Mutating an antibody Fv against a Thiohalobacter histidine kinase

The target was this sequence from a Thiohalobacter signal transduction histidine kinase, possibly a single domain: MNRPSTNTAVTAEHPHRDVLEAALMYLMTRYTQKPCPGLARGIMHHLQMLLAHPDLADSPVDRSAYESLLNDWGLIAFEHNCPVHAAGAAGQSMH

The starting heavy and light variable domains were: VH: EVQLVESGGGLVQPGGSLRLSCAASGFTISDYVIHWVRQAPGKGLEWVASIRPRLGLTYYADSVKGRFTISADTSKNTAYLQMNSLRAEDTAVYYCARDPWFNPYYSENDRYYWGQGTLVTVSS VL: DIQMTQSPSSLSASVGDRVTITCRASQSIGRNLAWYQQKPGKAPKLLIYSATSLQSGVPSRFSGSRSGTDFTLTISSLQPEDFATYYCQQLSFSTMRLTFGQGTKVEIK

Structure prediction before any mutation:
């Protein structure tokens, strides 16, 4: 076995960091054009992939930025999963 | 059809070790975040650790960091909690739970599922 | 760290009463709050997710509401099977940490 082993699931299945960052920027751009729950969850998934990426192990500023983004996009994805989003519902709708 | 079954609990002396298993069925464990949550007798729920098996991401409560290790074997569709240097305050029922929020698929069936728990007693 | 302050710690009510349980978050969490019911010897059961959304199979007498960082679980007409302890729960997305309220024991009298 010639890979560093920090977790059993870390294998050749994580893409290069720059591919993940490009995909993240693409998904965020698509979300501004057409907001949807699938895009928000996909963004969260890519942020987790970045936080798990070996290249970020020694990049605390970058990790902090991605952690903040993941918290923000988690809240955005929760808003999509509310079945009572109908306009005017108890003042909880987003304008 | 979704089930989580914990096993491996028992009586252990302080300083001992125990390994808990969370066997999943009805879903692929790699697609989800799995949590371990414990409940001491007569007390509330306390988060212990989490894993995203596909990514190998792990996080721990401060009270267990350095002593407990969460892991997964995706070929057996099972998560594990290795508990070392056990203390009396680790006595609890240990639950595993599936978190739906980190699955990139949007699904109307997204929900938390819990196992029935396994009792760990740490006593001299 | 986000703290969830749940009140009351216990209450007694009669069948048919309206019961209200509250959780306050130490900072803004949006709608990122769930409510659970736990009966003795059983795992927690999800009642409400995303602060206000009723989980499938949960009776309509249960409802959730939010005002800023204050969250409320309401049982509109308490039934004998509603004797249980109730917990609120928040998820931190960046660390996958779950934070629970201290619990509210509902006793039926």
């Amino acid at each position: 076995m010639n890979r560093p082993s920090t977790n059993t699931a870390v294998t050749a299945e994580h893409p290069h960091r720059d591919v993940l960052e490009a995909a993240l920027m693409y998904l965020m751009t698509r979300y501004t054009q057409k907001p949807c729950p699938g895009l928000a969850r996909g963004i969260m998934h890519h942020l987790q992939m970045l936080l798990a990426h070996p290249d970020l192990a020694d990049s605390p500023v970058d990790r902090s930025a991605y952690e903040s983004l993941l918290n923000d996009w988690g809240l955005i994805a929760f808003e999509h999963n509310c079945p009572v989003h109908a306009a005017g519902a108890a003042g909880q709708s987003m304008h | 059809e979704v089930q989580l079954v914990e096993s491996g609990g028992g009586l252990v002396q302080p300083g001992g070790s125990l390994r808990l298993s969370c066997a999943a069925s009805g879903f692929t464990i790699s697609d989800y975040v799995i949590h371990w949550v414990r409940q001491a007798p007569g007390k509330g729920l306390e988060w212990v650790a989490s894993i995203r098996p596909r990514l190998g991401l792990t996080y721990y409560a401060d009270s267990v960091k350095g002593r407990f290790t969460i892991s997964a074997d995706t070929s057996k569709n099972t998560a594990y909690l290795q508990m070392n240097s056990l203390r009396a305050e680790d006595t609890a029922v240990y639950y595993c739970a599936r978190d739906p929020w980190f699955n990139p698929y949007y699904s109307e069936n997204d929900r938390y599922y819990w196992g029935q728990g396994t009792l760990v007693t740490v006593s001299s | 760290d986000i703290q969830m302050t749940q009140s009351p710690s216990s209450l007694s009510a009669s069948v048919g009463d309206r019961v209200t349980i509250t959780c306050r978050a130490s900072q803004s969490i949006g709608r990122n709050l769930a409510w659970y019911q736990q009966k003795p010897g059983k795992a927690p059961k999800l009642l409400i997710y995303s602060a206000t959304s009723l989980q499938s199979g949960v009776p309509s007498r249960f409802s959730g509401s939010r005002s800023g960082t204050d969250f409320t679980l309401t049982i509109s007409s308490l039934q004998p099977e509603d004797f249980a302890t109730y917990y609120c729960q928040q998820l931190s997305f960046s660390t996958m940490r779950l934070t629970f309220g201290q619990g509210t024991k509902v006793e039926i009298k």

The site was mostly helical. Heavy R52, heavy L55 and heavy L57 gathered around target Q48, while the third heavy loop reached R41, M44, H45 and F78. Light F93 lay against M44, L70, N71, G74, L75 and F78, with light S94 hydrogen-bonded to N71 and light R31 forming a salt bridge with E79.

Nothing was tested at the bench: all structures and effects on binding are model predictions. Numbering runs sequentially along each chain, and residues without a heavy or light label belong to the target. Each variant was built on, and compared with, the best design so far, called the parent.

1. The first variant combined heavy R to G at position 52, light R to F at position 31 and light S to D at position 50, and was predicted to impair binding severely. It could not be placed reliably on the target. The arginines had supplied a hydrogen bond to Q48 and a salt bridge to E79, which neither replacement side chain could make, so their loss is a plausible cause.

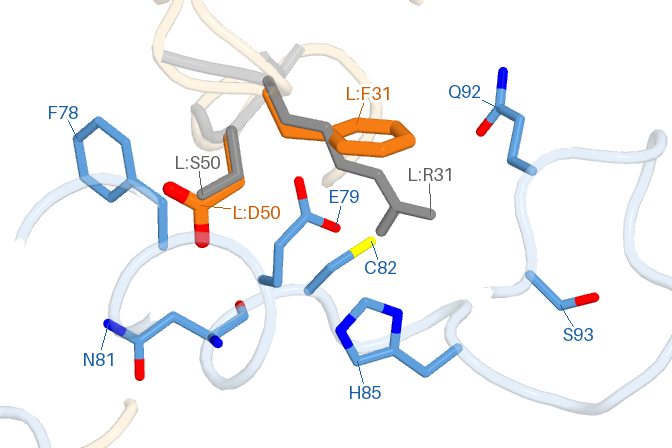
Light R to F at 31 and S to D at 50, overlaid on the parent's pose near F78 and E79, with old side chains gray, new ones orange and target residues blue. Here and below, any dashes link polar atoms that lie close in one sampled model; only those that persist from model to model count as bonds in the text.

2. Heavy L to F at position 57, heavy Y to T at position 106 and light I to A at position 29 were strongly disfavored by the calculation. No dependable complex emerged. Heavy L57 had rested against Q48 and A52, where a rigid ring may fit poorly; the other two residues had only grazed R41 and L75, respectively.

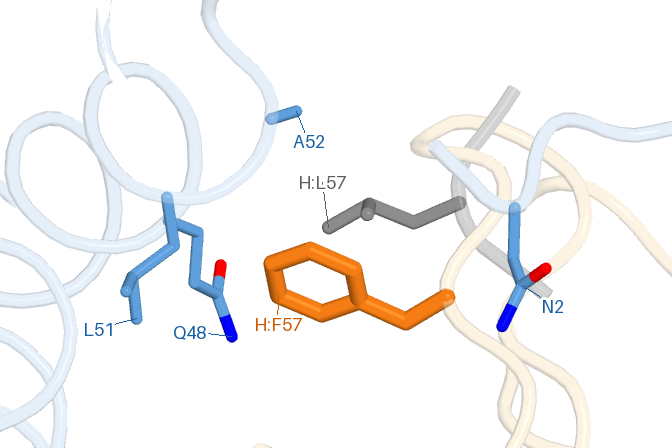
Heavy L to F at 57, beside Q48, L51 and A52.

3. With heavy F to L at position 102 and light G to R at position 30, predicted binding was essentially unchanged, and the parent was kept. In an altered pose, the smaller leucine only brushed M44 and Q48, while the arginine gained packing against L75. A loss and a gain may have canceled.

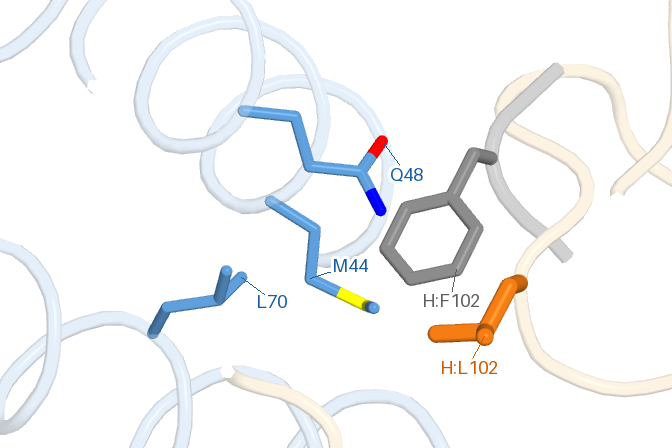
Heavy F to L at 102, with M44, Q48 and L70.

4. The calculation disfavored heavy L to I at position 57 together with heavy R to F at position 111 and light N to S at position 32. The binding mode became uncertain. Of the original residues, only heavy L57 had made substantial contact. Isoleucine branches closer to the backbone and may have suited Q48 and A52 less well, though it was not tested alone.

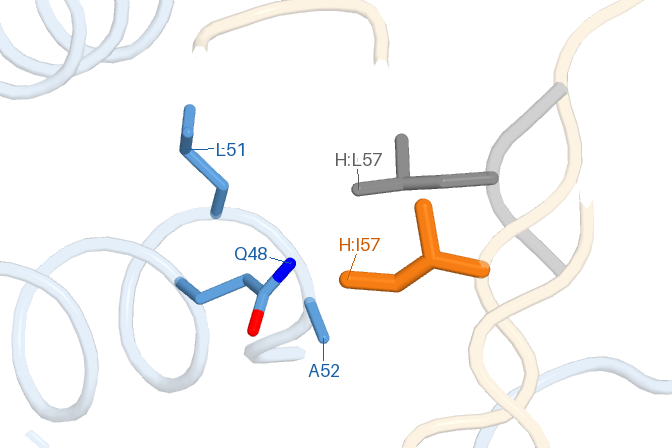
Heavy L to I at 57, facing Q48, L51 and A52.

5. Heavy P to S at position 104, light G to E at position 30 and light F to I at position 93 were predicted to impair binding greatly. The model found no convincing placement. The proline had leaned on H45, and the phenylalanine had covered the largely nonpolar surface between M44, L75 and F78. Isoleucine probably could not span that patch as a ring did.

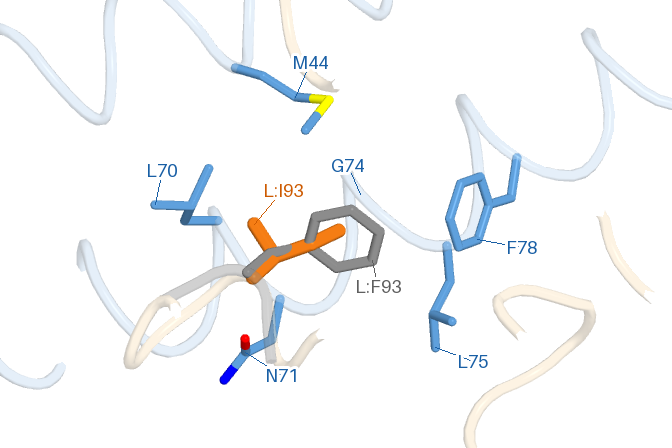
Light F to I at 93, superimposed on the parent's pose among M44, L70, L75 and F78.

6. Pairing heavy L to I at position 55 with light S to T at position 94 was disfavored by the calculation. The isoleucine kept the contacts with Q48 and M49. The threonine met E67 and L70 but lost serine's hydrogen bonds to N71, and the backbone bond from light F93 to N71 went too. The extra methyl group may have crowded this loop against the helix.

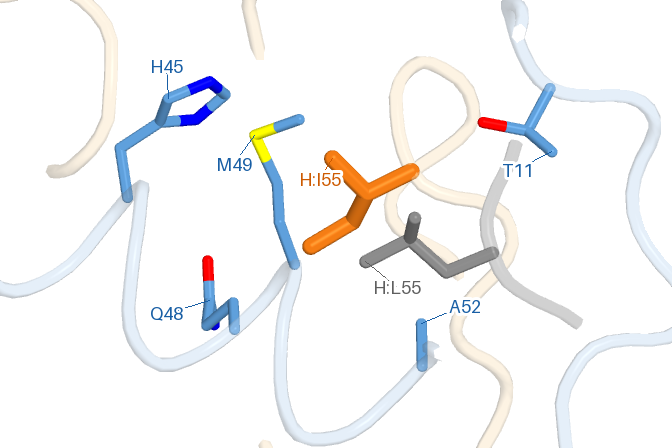
Heavy L to I at 55, near Q48, M49 and A52.

7. Light S to R at position 50 and light T to S at position 52 were predicted to improve binding, and this variant became the parent. Neither original residue had held a steady contact, nor did the new serine. The Fv moved and the arginine ended up near R41, a pairing of like charges that does not explain the gain.

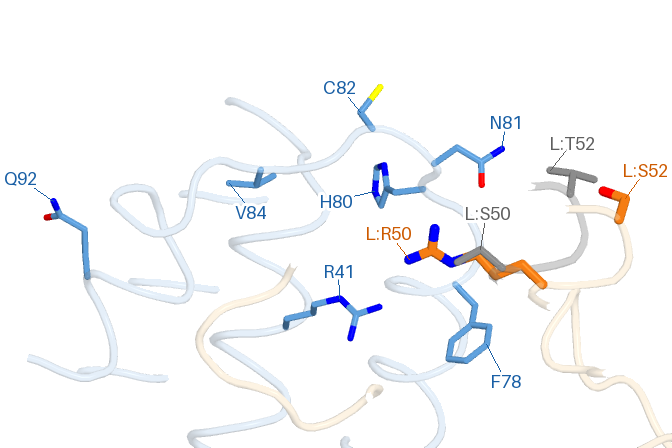
Light S to R at 50 and T to S at 52, with R41, F78 and H80.

8. Next came heavy D to Y at position 110, light S to T at position 52 and light S to G at position 94. The calculation favored the combination, which became the parent. Heavy D110 had already lost its original salt bridge to R41, and the tyrosine now lay against F78. The restored threonine made no lasting contact. Glycine gave up the hydrogen bonds to N71, but in the adjusted pose heavy Y59 bonded to both R63 and E67, perhaps because removing the serine side chain let the Fv settle differently. Light R31 and light N32 lost their contacts with F78, whose backbone was now hydrogen-bonded to light R50.

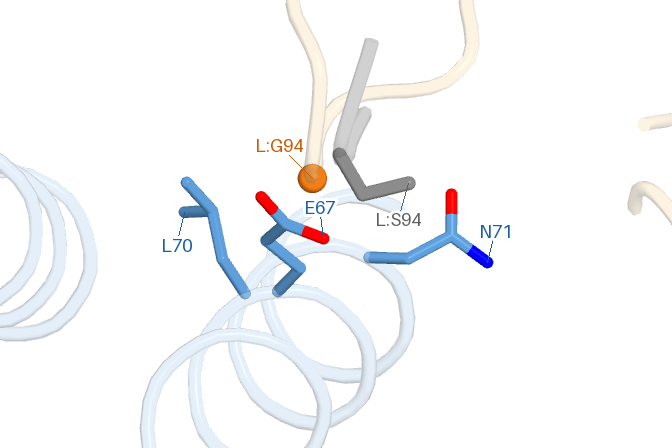
Light S to G at 94, opposite E67, L70 and N71.

9. A large loss of binding was predicted for three light mutations: I to T at position 29, R to A at position 50 and G to S at position 94. The threonine skimmed L75 much as isoleucine had, but alanine could not reach the F78 backbone. Serine recovered its bonds to N71 while heavy Y59 let go of R63 and E67, suggesting that the two arrangements competed.

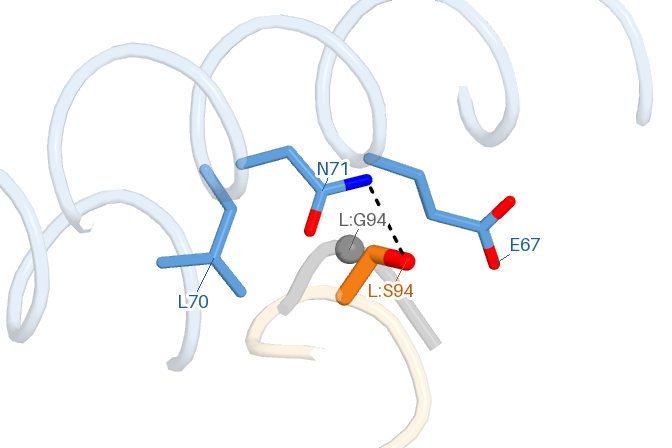
Light G to S at 94, alongside E67, L70 and N71.

10. Heavy R to Q at position 54, heavy L to K at position 55 and light I to W at position 29 were heavily disfavored by the calculation. No trustworthy structure resulted. Heavy R54 had made no stable contact, but lysine put a charge where leucine had covered Q48 and M49, and tryptophan added considerable bulk near L75. Either could have been responsible.

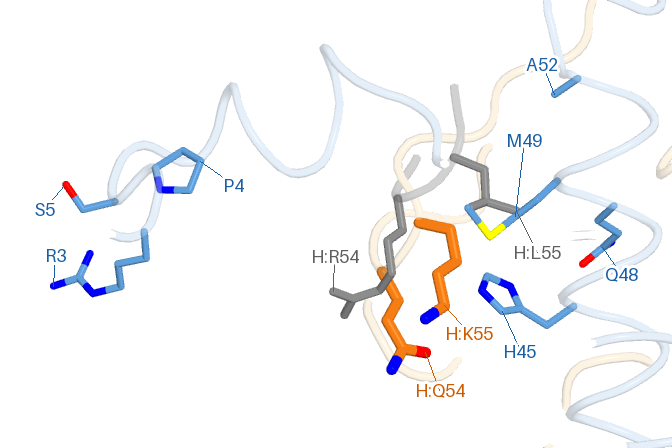
Heavy L to K at 55 and R to Q at 54, with H45, Q48 and M49.

11. Three heavy mutations, L to D at position 57, Y to E at position 59 and F to W at position 102, were predicted to impair binding sharply. The complex was left unresolved. Aspartate would bring a charge to the nonpolar L51 and A52, glutamate might repel E67, and tryptophan would need more room against M44 and Q48.

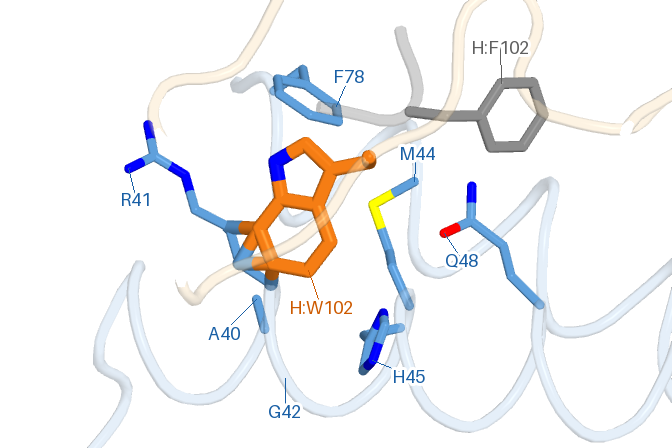
Heavy F to W at 102, near R41, M44, H45 and Q48.

12. The calculation strongly disfavored heavy P to Q at position 53 with light T to Y at position 95. Neither heavy residue engaged the target, and the tyrosine touched E67 as threonine had. However, the Fv shifted, taking heavy L57 off L51 and breaking both hydrogen bonds of heavy Y59. New packing by heavy W101 against R41 and light N32 against L75 and F78 apparently did not compensate.

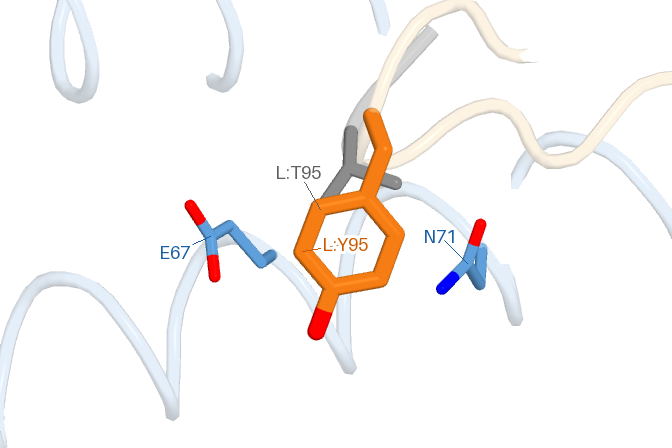
Light T to Y at 95, next to E67 and N71.

13. Heavy Y to F at position 105, light S to A at position 92 and light G to A at position 94 were also predicted to impair binding substantially. The first removed a glancing contact with R41, and the second preserved one with N71. Light A94 met E67 and bonded to N71 through its backbone, while heavy Y59 again lost R63 and E67. Even a methyl group here may have been enough to change the seating.

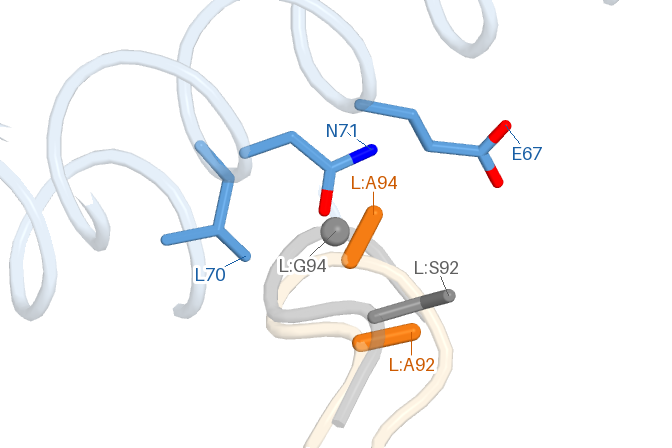
Light G to A at 94 and S to A at 92, with E67, L70 and N71.

14. Heavy D to E at position 31, heavy F to P at position 102 and light N to Y at position 32 were markedly disfavored by the calculation. The glutamate stayed out of the interface, and the tyrosine gained packing against L75 and F78 plus a bond to the F78 backbone. But proline abandoned M44 and Q48, the backbone of heavy N103 lost its bond to R41, and heavy Y59 lost R63. Disruption of the third heavy loop probably outweighed the gains.

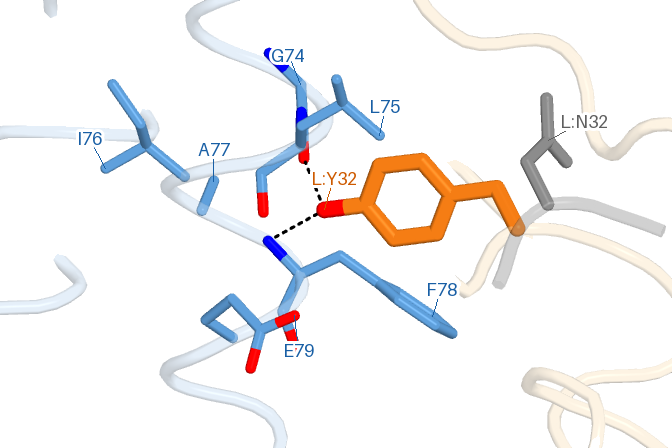
Light N to Y at 32, beside L75, F78 and E79.

15. The heavy mutations S to E at position 30, V to E at position 33 and L to P at position 57 were predicted to impair binding by a wide margin. Neither glutamate found a partner, and proline retained only a faint touch on L51 where leucine had covered Q48, L51 and A52. The bonds from heavy R52 to Q48 and heavy N103 to R41 also disappeared, consistent with a general loosening along that helix.

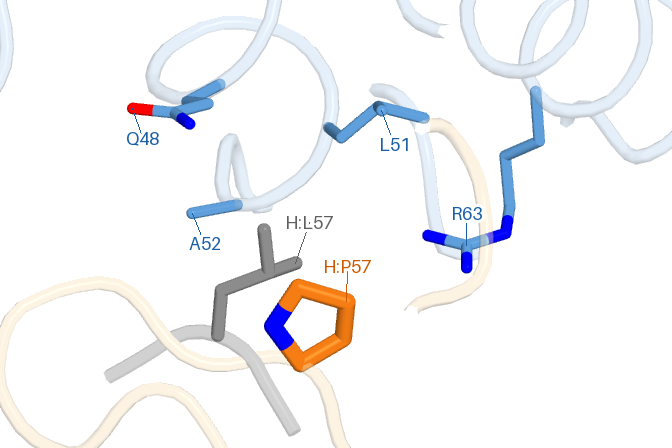
Heavy L to P at 57, with Q48, L51, A52 and R63.

16. Heavy R to K at position 54, heavy P to F at position 104 and light G to R at position 94 were strongly disfavored by the calculation. The lysine made no steady contact, but phenylalanine reached H45 and arginine formed a salt bridge with E67. Meanwhile heavy Y59 lost both hydrogen bonds and heavy L57 left L51. The new salt bridge seems to have been a poor exchange for the parent's arrangement.

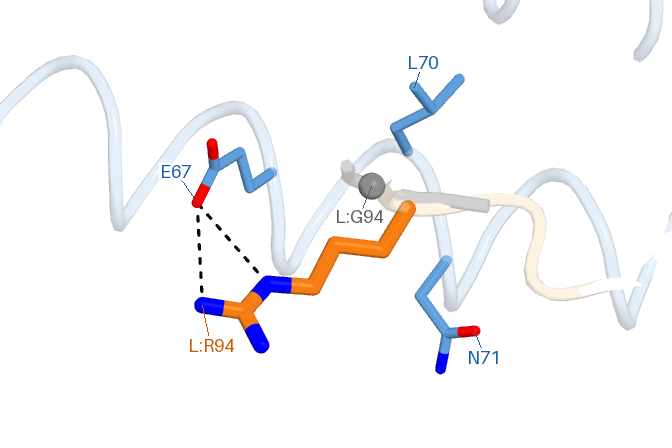
Light G to R at 94, facing E67, L70 and N71.

17. Combining heavy L to K at position 57 with heavy Y to A at position 59 was predicted to impair binding drastically. The Fv had no well-defined position. Alanine could not reproduce the bonds to R63 and E67, and lysine brought a charge to the patch at L51 and A52, so two neighboring anchors were probably weakened together.

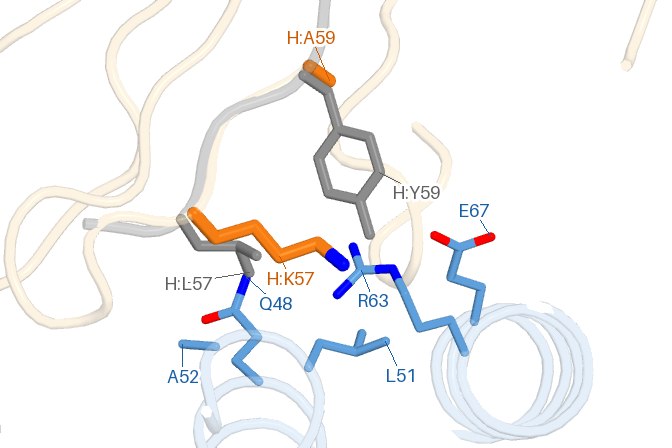
Heavy L to K at 57 and Y to A at 59, laid over the parent's pose near L51, A52, R63 and E67.

18. Heavy R to V at position 52 and heavy Y to T at position 59 were disfavored by the calculation. Valine merely brushed Q48, to which arginine had hydrogen-bonded. Threonine kept a hydroxyl group but appeared too short to reach R63 or E67. Light N32 picked up F78 in the shifted pose, evidently too little to make up the difference.

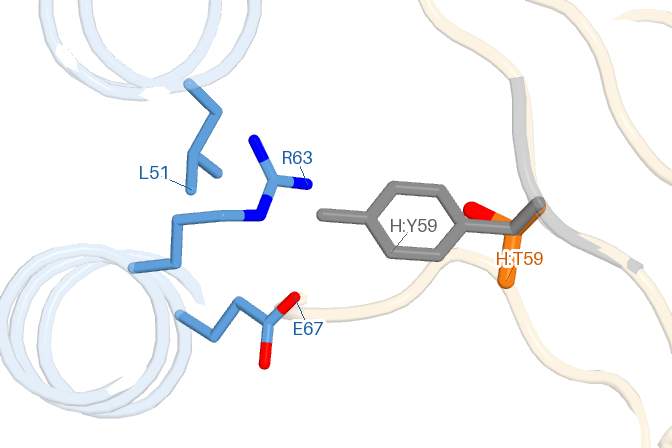
Heavy Y to T at 59, with L51, R63 and E67.

The best design was variant 8, which differed from the start by heavy D to Y at position 110, light S to R at position 50 and light S to G at position 94. It was predicted to bind far better than the starting Fv, with moderate confidence in the modeled interface.

Its sequences were: VH: EVQLVESGGGLVQPGGSLRLSCAASGFTISDYVIHWVRQAPGKGLEWVASIRPRLGLTYYADSVKGRFTISADTSKNTAYLQMNSLRAEDTAVYYCARDPWFNPYYSENYRYYWGQGTLVTVSS VL: DIQMTQSPSSLSASVGDRVTITCRASQSIGRNLAWYQQKPGKAPKLLIYRATSLQSGVPSRFSGSRSGTDFTLTISSLQPEDFATYYCQQLSFGTMRLTFGQGTKVEIK

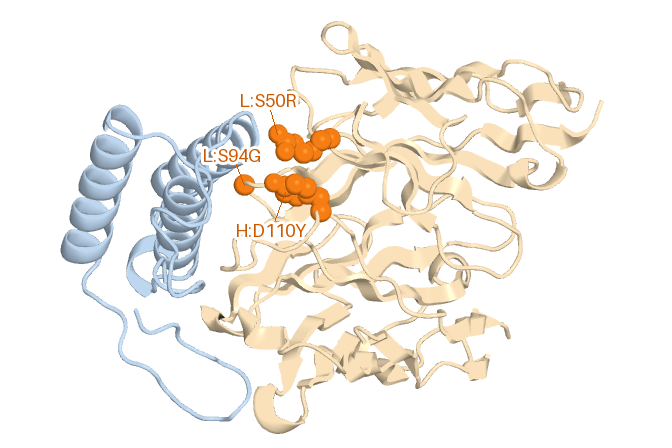
The final complex, with the target pale blue, the Fv pale orange and side chains that differ from the start as orange spheres.

Because mutations always came in groups, what this target wants remains an inference. The predictions favored aromatic cover for its nonpolar surface: light F93 across M44, G74, L75 and F78, heavy W101 and heavy Y110 against F78, and heavy F102 against M44 and Q48, although leucine was tolerated there in one pairing. They favored leucines at heavy 55 and 57 over Q48, M49, L51 and A52; every variant with a charged, aromatic, beta-branched or proline replacement at these positions fared worse.

Around that core, the calculations preferred long polar side chains: heavy R52 for Q48, heavy Y59 for R63 and E67, light R31 for E79 and light R50 for the F78 backbone. Glycine suited light 94, since each variant that restored a side chain there lost the hydrogen bonds of heavy Y59. The predictions argued against shortening these polar anchors, against proline at heavy 102, and against adding local contacts at the expense of the pose that let heavy Y59 reach its partners.